# Nanobody mutations at an acylphosphatase interface

The target was an acylphosphatase from Betaproteobacteria.

Target sequence: MATSERVCRHLSIHGRVQGVWYRESMRQFAESRAITGWVRNRMDGSVEAMVQGAPEAVEAIIRWAHRGPEAAQVDRVDVSAGDGDFPTFEKRTTG

Starting nanobody (numbered sequentially, like the target): QVQLQESGGGLVQAGGSLRLSCAASGTVSGIKGMGWYRQAPGKERELVAGIVIGGTTIYADSVKSRFTISRDNAKNTVYLQMNSLKPEDTAVYYCAAEALLGYFEEYWGQGTQVTVSS

Predicted starting complex, target first:
């Protein structure tokens, strides 16, 4: 059993995803699944995130990210390899 | 810019109710959502309830069915009706707004203390 295995993924989230509590909802999901990393709004209107944790938890938050909170309309989630080592899940300022 | 003014906090016994209000002023036409966060001693600030301009609401699981967020569109004011209060609801409650003024920004009130005694 690979209980020490952790994966890290970078997400670029497009659609009507700002102004709908997307970042806060993701933070709450992440905390419930022991996922670390960060999330922020981008100036182009997208949301960017780094998600790190157990493989099944990271798969779950990526699946959630395609839907988001009820008020969101997610058009596309671009997933790529992430890197870094994060002790918490942080909501970052717009960049 | 957007300014947020909270009111309605205070001390209440467990099982009681409070109603928080938050009035927005300034460049209010850009506001796309308003809501309430809370921060208990030693904990991070967490979303309690939010409402977007189209009326869709979101609630933290811990307050679902006990708290109700509503909005008075004419007054640019949101309310948080808090019923069946528990000691664990003790926190500073902050009004927040997400507004599009060039790009999305968050605006915050000063906070209002809610204390629930047993």

None of these binders was made or assayed, and all structures and binding effects are predictions.

## CDR2 and CDR3 contacts

In round 1, V52I with E106S weakened the predicted interaction relative to the starting design. Binder V52, in CDR2, had rested against target W21 and A71, while E106, in CDR3, had formed salt bridges with target R23 and K91. Serine cannot supply that charge, but the variant had no reliable binding pose, and the two effects could not be separated.

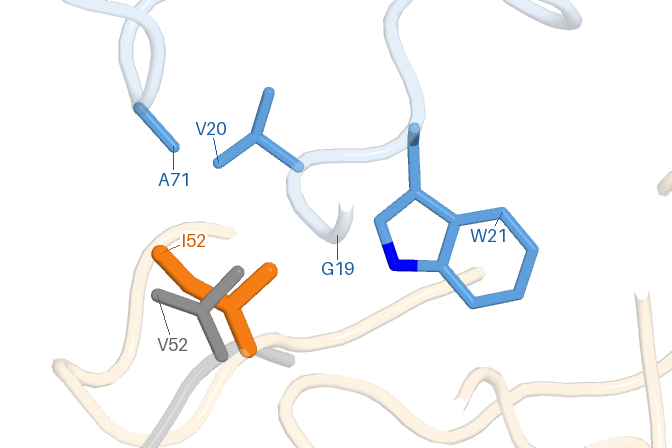
V52I is shown near target G19, V20, W21 and A71, with the old side chain gray, the new one orange and target residues blue. The close-ups each come from a single predicted structure, whose polar contacts are dashed; the text follows the consensus of the predictions, so the two can differ.

Round 2 combined I58L and E106Y, giving what was likely a poorer binder. I58, in CDR2, had only grazed target S25 and P69. The variant could not be placed with confidence, possibly because tyrosine removed the negative charge facing target R23 and K91.

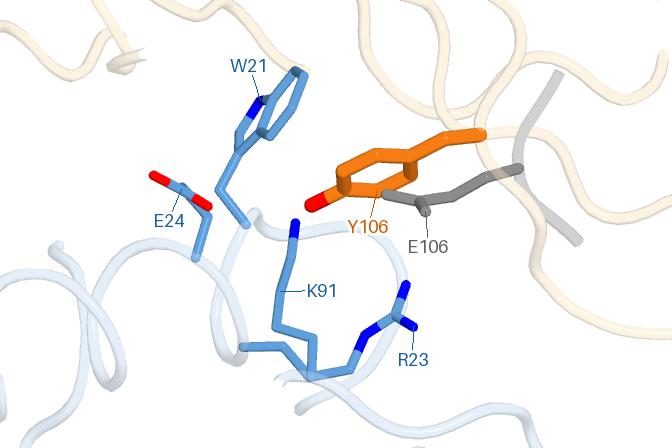
E106Y is shown with target W21, R23, E24 and K91.

With I51H and Y103F installed in round 3, the binder was predicted to be inferior. I51, in CDR2, had made marginal contact with target W21, and Y103, in CDR3, had lain against target M43 and T94. The mutations added a polar ring and removed a hydroxyl, respectively, but without a dependable pose neither could be singled out.

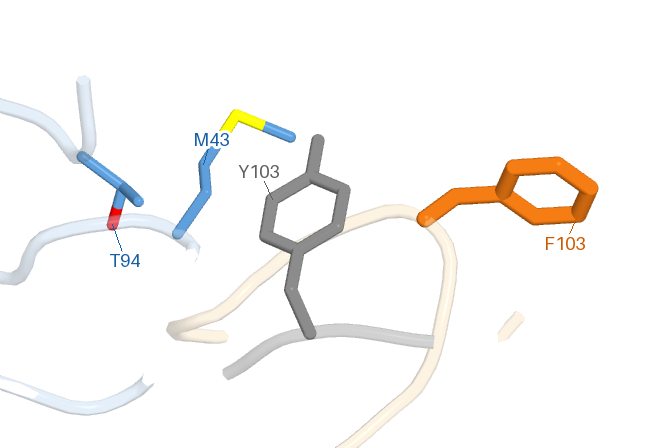
Y103F is shown with target M43 and T94, with the variant laid onto the earlier design's pose.

The round 4 variant, E98R with F104L, was a weaker binder in the model. In CDR3, E98 had formed a salt bridge with target R23, and F104 had packed against target Q18 and G19. No convincing pose emerged. Arginine would bring like charges together at R23, a plausible cause, although F104L may have contributed.

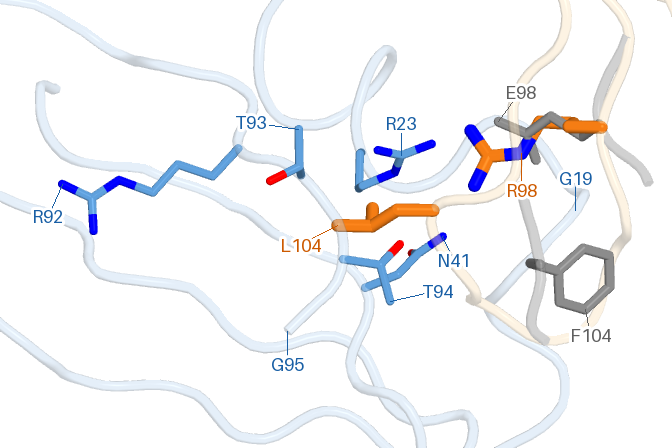
E98R and F104L, laid onto the earlier design's pose, are shown with target G19, R23, N41, R92, T93, T94 and G95.

## Around target W21 and R23

Modeling suggested that the binder lost affinity upon G33R and G35A in round 5. Both CDR1 glycines had brushed target W21, and the variant's placement was uncertain. The added bulk may have crowded the tryptophan, or the new arginine may have been repelled by target R23.

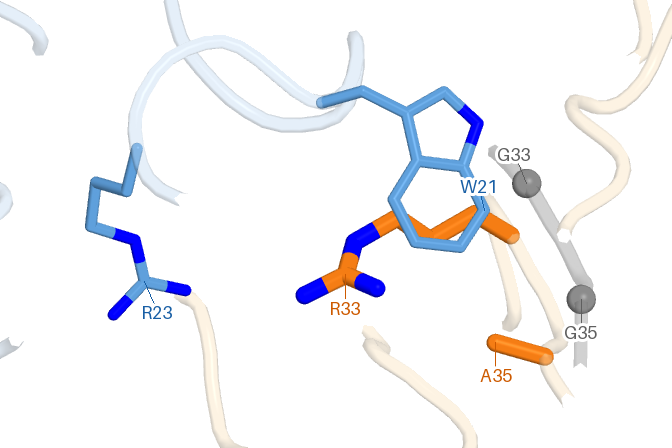
G33R and G35A are shown with target W21 and R23.

Round 6 tested E106Y alone, which underperformed the starting design in predicted binding and again gave no trustworthy pose. This mutation was therefore sufficient to account for the loss in round 2. The likely reason was that a bulky, neutral ring could not replace the salt bridges to target R23 and K91.

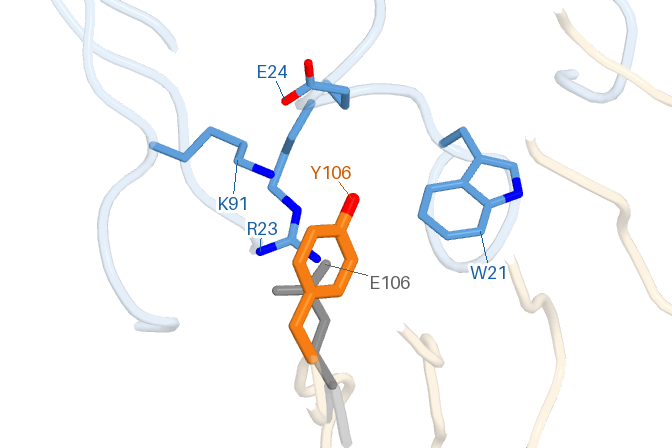
E106Y is shown on its own with target W21, R23, E24 and K91.

In round 7, G33S with I58L strengthened the predicted interaction, and this variant became the working design. S33 and L58 both packed against target W21, where their predecessors had made only glancing contacts with the target. A small side chain and a differently branched aliphatic one may have fitted more closely around the indole ring, though their shares of the gain were unresolved. This came despite the loss of packing by binder Y37 on target E24 and binder Y103 on target T94, and of a backbone hydrogen bond between binder R45 and target R27.

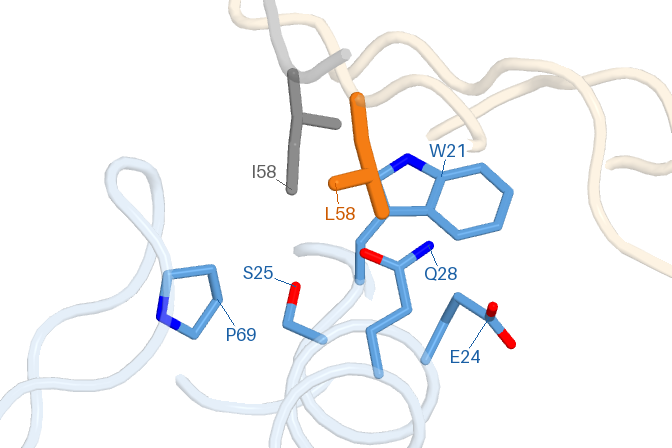
I58L is shown with target W21, E24, S25, Q28 and P69.

## Contacts with target Q28 and G19

Round 8 introduced Y59W and L100K, yielding what was likely a better binder, and both were carried forward. In CDR2, a faint contact between Y59 and target Q28 became a backbone hydrogen bond with W59. Position 100, in CDR3, had no persistent target contact before or after. Binder I51 gained a backbone hydrogen bond to target W21 and V52 gained packing on it, while binder T56 lost contact with target A71. The benefit may thus have come from a resettling of CDR2, but neither mutation was tested alone.

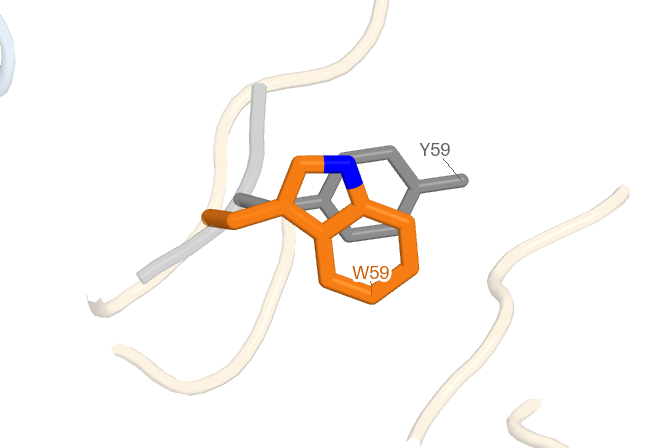
Y59W is shown, with no target residue close enough to be drawn.

With E98Q and Y103E in round 9, the binder was predicted to be far inferior to the working design. E98 had packed against target G19, formed a salt bridge with R23 and hydrogen-bonded to N41, while Y103 had lain on target M43. The variant lacked a credible pose. Glutamine would forfeit the salt bridge, and glutamate would put a charge beside a nonpolar methionine, so either could have been costly.

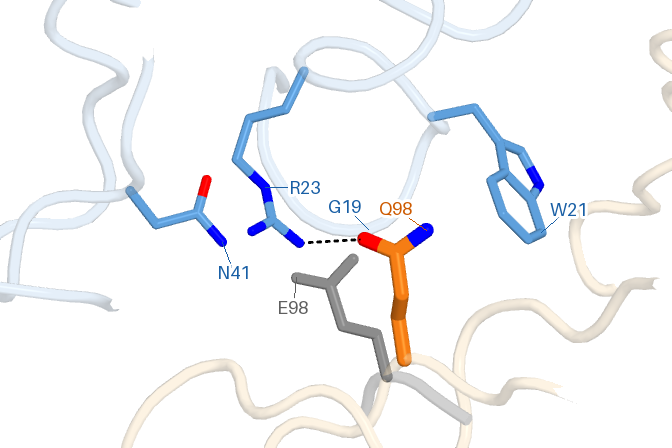
E98Q is shown with target G19, W21, R23 and N41.

The K32Q variant of round 10 was essentially no different from the working design in predicted binding and was not adopted. Both side chains at this CDR1 position packed against target G19, suggesting that the contact did not need a positive charge. Binder V52 lost its packing on target W21 at no evident cost.

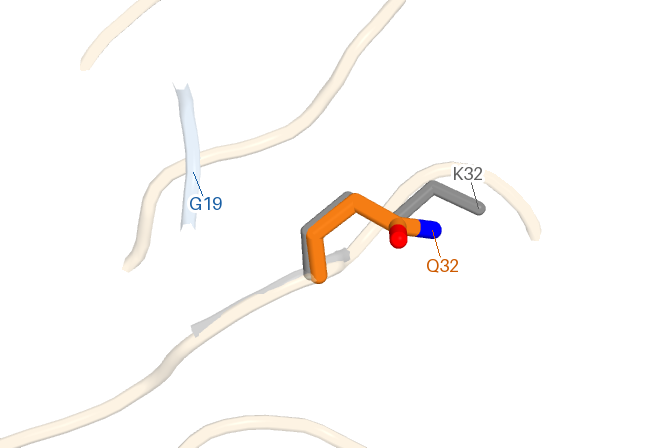
K32Q is shown with target G19.

## CDR1 and CDR2 beside target W21

Modeling suggested that V52I, tested alone in round 11, lowered affinity. Valine had touched target V20, W21 and A71, whereas isoleucine kept V20 and W21 but not A71. The backbone hydrogen bonds from binder I51 to target W21 and from binder W59 to target Q28 also disappeared, as did packing of binder L58 on target E24. The extra carbon may have displaced CDR2 from a close fit.

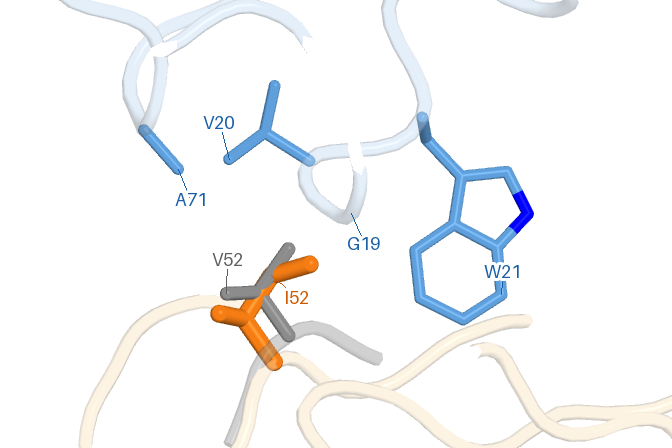
V52I is shown in the working design with target G19, V20, W21 and A71.

Round 12 placed M34W in CDR1, and the variant underperformed the working design in predicted binding. Neither residue made more than slight contact with target W21, so direct contacts did not explain the result. The backbone hydrogen bonds of binder I51 and W59 were again lost, suggesting that the larger ring disturbed CDR2 indirectly.

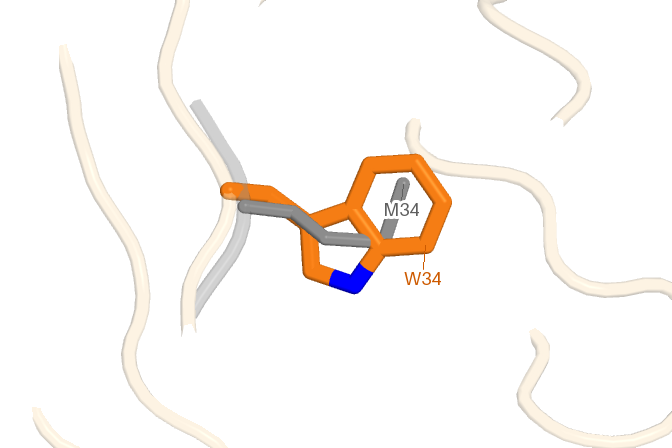
M34W is shown, with no target residue near enough to be drawn.

In round 13, L58N with E106S made the predicted interaction much weaker, and no reliable pose was found. L58 had packed against target W21, E24 and Q28, and E106 had kept its salt bridge to target R23. The pair replaced a hydrophobic contact with a polar amide and removed a charge, and either change could have been responsible.

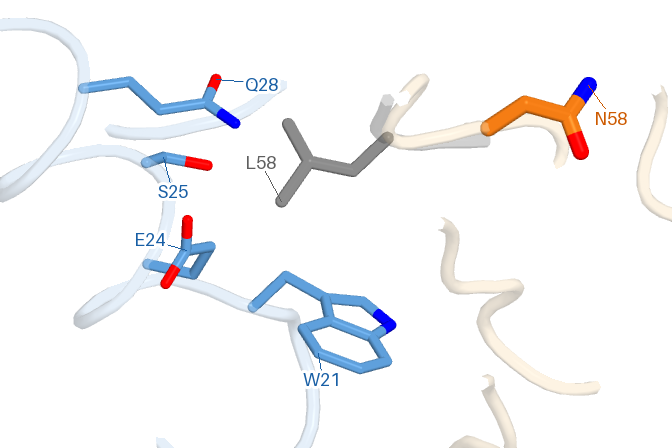
L58N is shown with target W21, E24, S25 and Q28, with the variant laid onto the earlier design's pose.

## Contacts across the three CDRs

Round 14 tested Y103Q, which was likely on par with the working design and was not kept. Glutamine lay against target M43 as tyrosine had, so an aromatic ring appeared unnecessary for this contact.

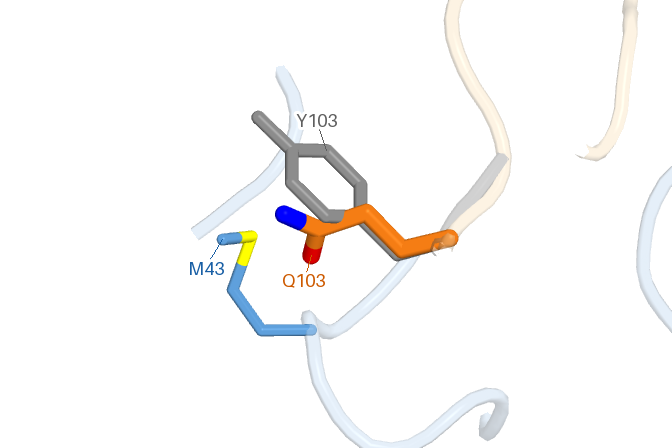
Y103Q is shown with target M43.

With K32L and G35H in round 15, the binder was expected to be markedly inferior. K32 had rested on target G19, and G35 had lain at the edge of target W21. The variant could not be positioned with confidence. Histidine may have been too large for the space beside W21, but an effect of K32L could not be excluded.

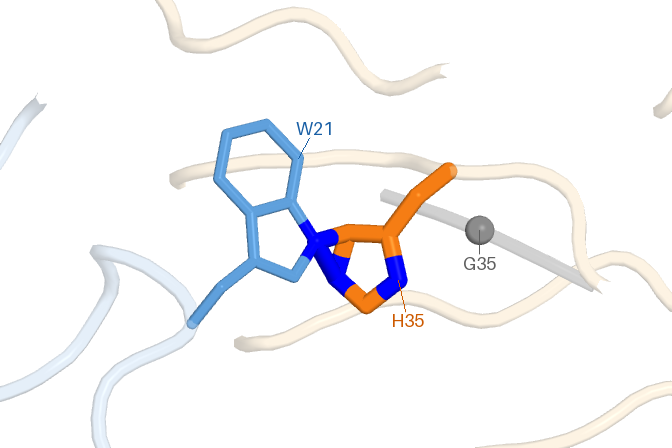
G35H is shown with target W21.

The round 16 variant, L58Y with E98Y, was a much weaker binder in the model and had no well-defined pose. Tyrosine at 58 may have overfilled the site leucine occupied against target W21, E24 and Q28. At 98, it removed the carboxylate that had engaged target R23 and N41. The two contributions were not separated.

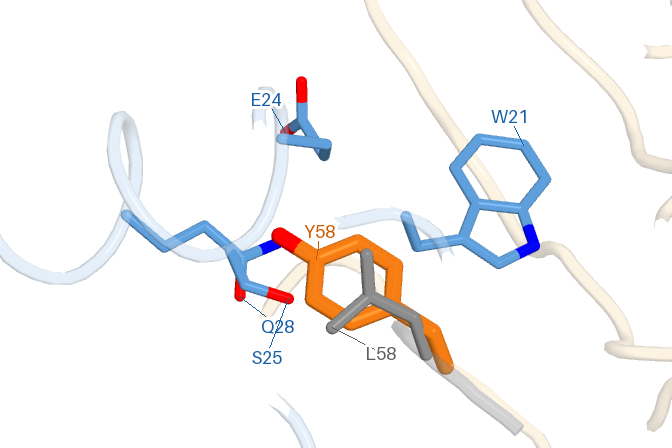
L58Y is shown with target W21, E24, S25 and Q28, with the variant laid onto the earlier design's pose.

Modeling suggested that the binder gained substantial affinity upon F104I in round 17, and the mutation was retained. Phenylalanine had packed against target Q18 and G19. Isoleucine packed against Q18 and N41 and made a backbone hydrogen bond to target T94, with which binder Y103 also regained contact. The smaller, β-branched side chain may have let CDR3 settle closer to the target's C-terminal segment. The gain came even though the bond between binder W59 and target Q28 was lost, along with packing of binder E98 on target G19.

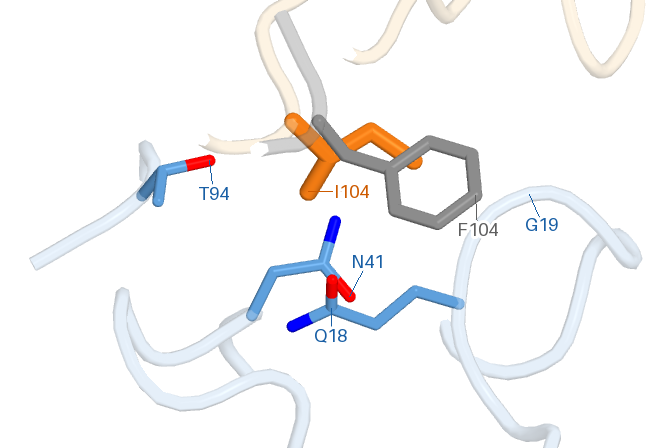
F104I is shown with target Q18, G19, N41 and T94.

## The resulting complex

The best design overall carried G33S, I58L, Y59W, L100K and F104I. It was predicted to bind far better than the starting nanobody, although confidence in its modeled interface was only moderate.

Final sequence: QVQLQESGGGLVQAGGSLRLSCAASGTVSGIKSMGWYRQAPGKERELVAGIVIGGTTLWADSVKSRFTISRDNAKNTVYLQMNSLKPEDTAVYYCAAEAKLGYIEEYWGQGTQVTVSS

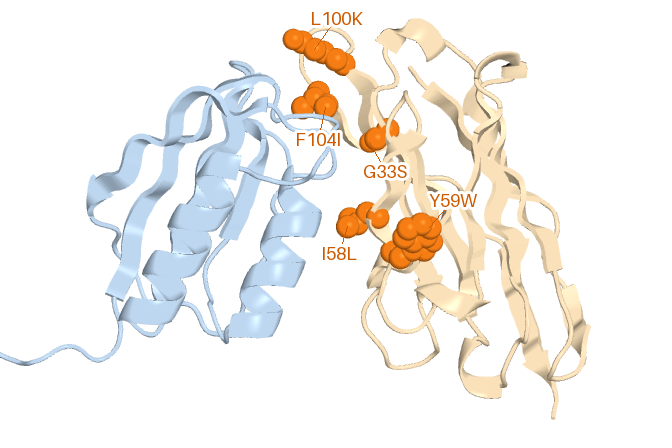
The whole final complex is shown with the target pale blue, the binder pale orange and the side chains that differ from the start as orange spheres.

## What the predictions favor

The predictions favored close packing around target W21, supplied by binder S33, L58 and framework residues Y37 and L47, together with the backbone hydrogen bond of I51. Valine was preferred over isoleucine at binder position 52, against target V20 and A71. Tryptophan at 34 was unfavorable, and variants with a larger residue at 35 or with asparagine or tyrosine at 58 fared worse, though only ever alongside another mutation.

Target R23 appeared to call for acidic partners at binder positions 98 and 106. Every variant that replaced either glutamate was predicted to bind less well, with only E106Y tested in isolation. Beside target Q18, N41 and T94, isoleucine at binder position 104 was strongly favored over phenylalanine, while positions 32 and 103 each tolerated glutamine. Overall, the models favored keeping both glutamates, using a compact branched side chain at 104, and avoiding bulky additions around target W21.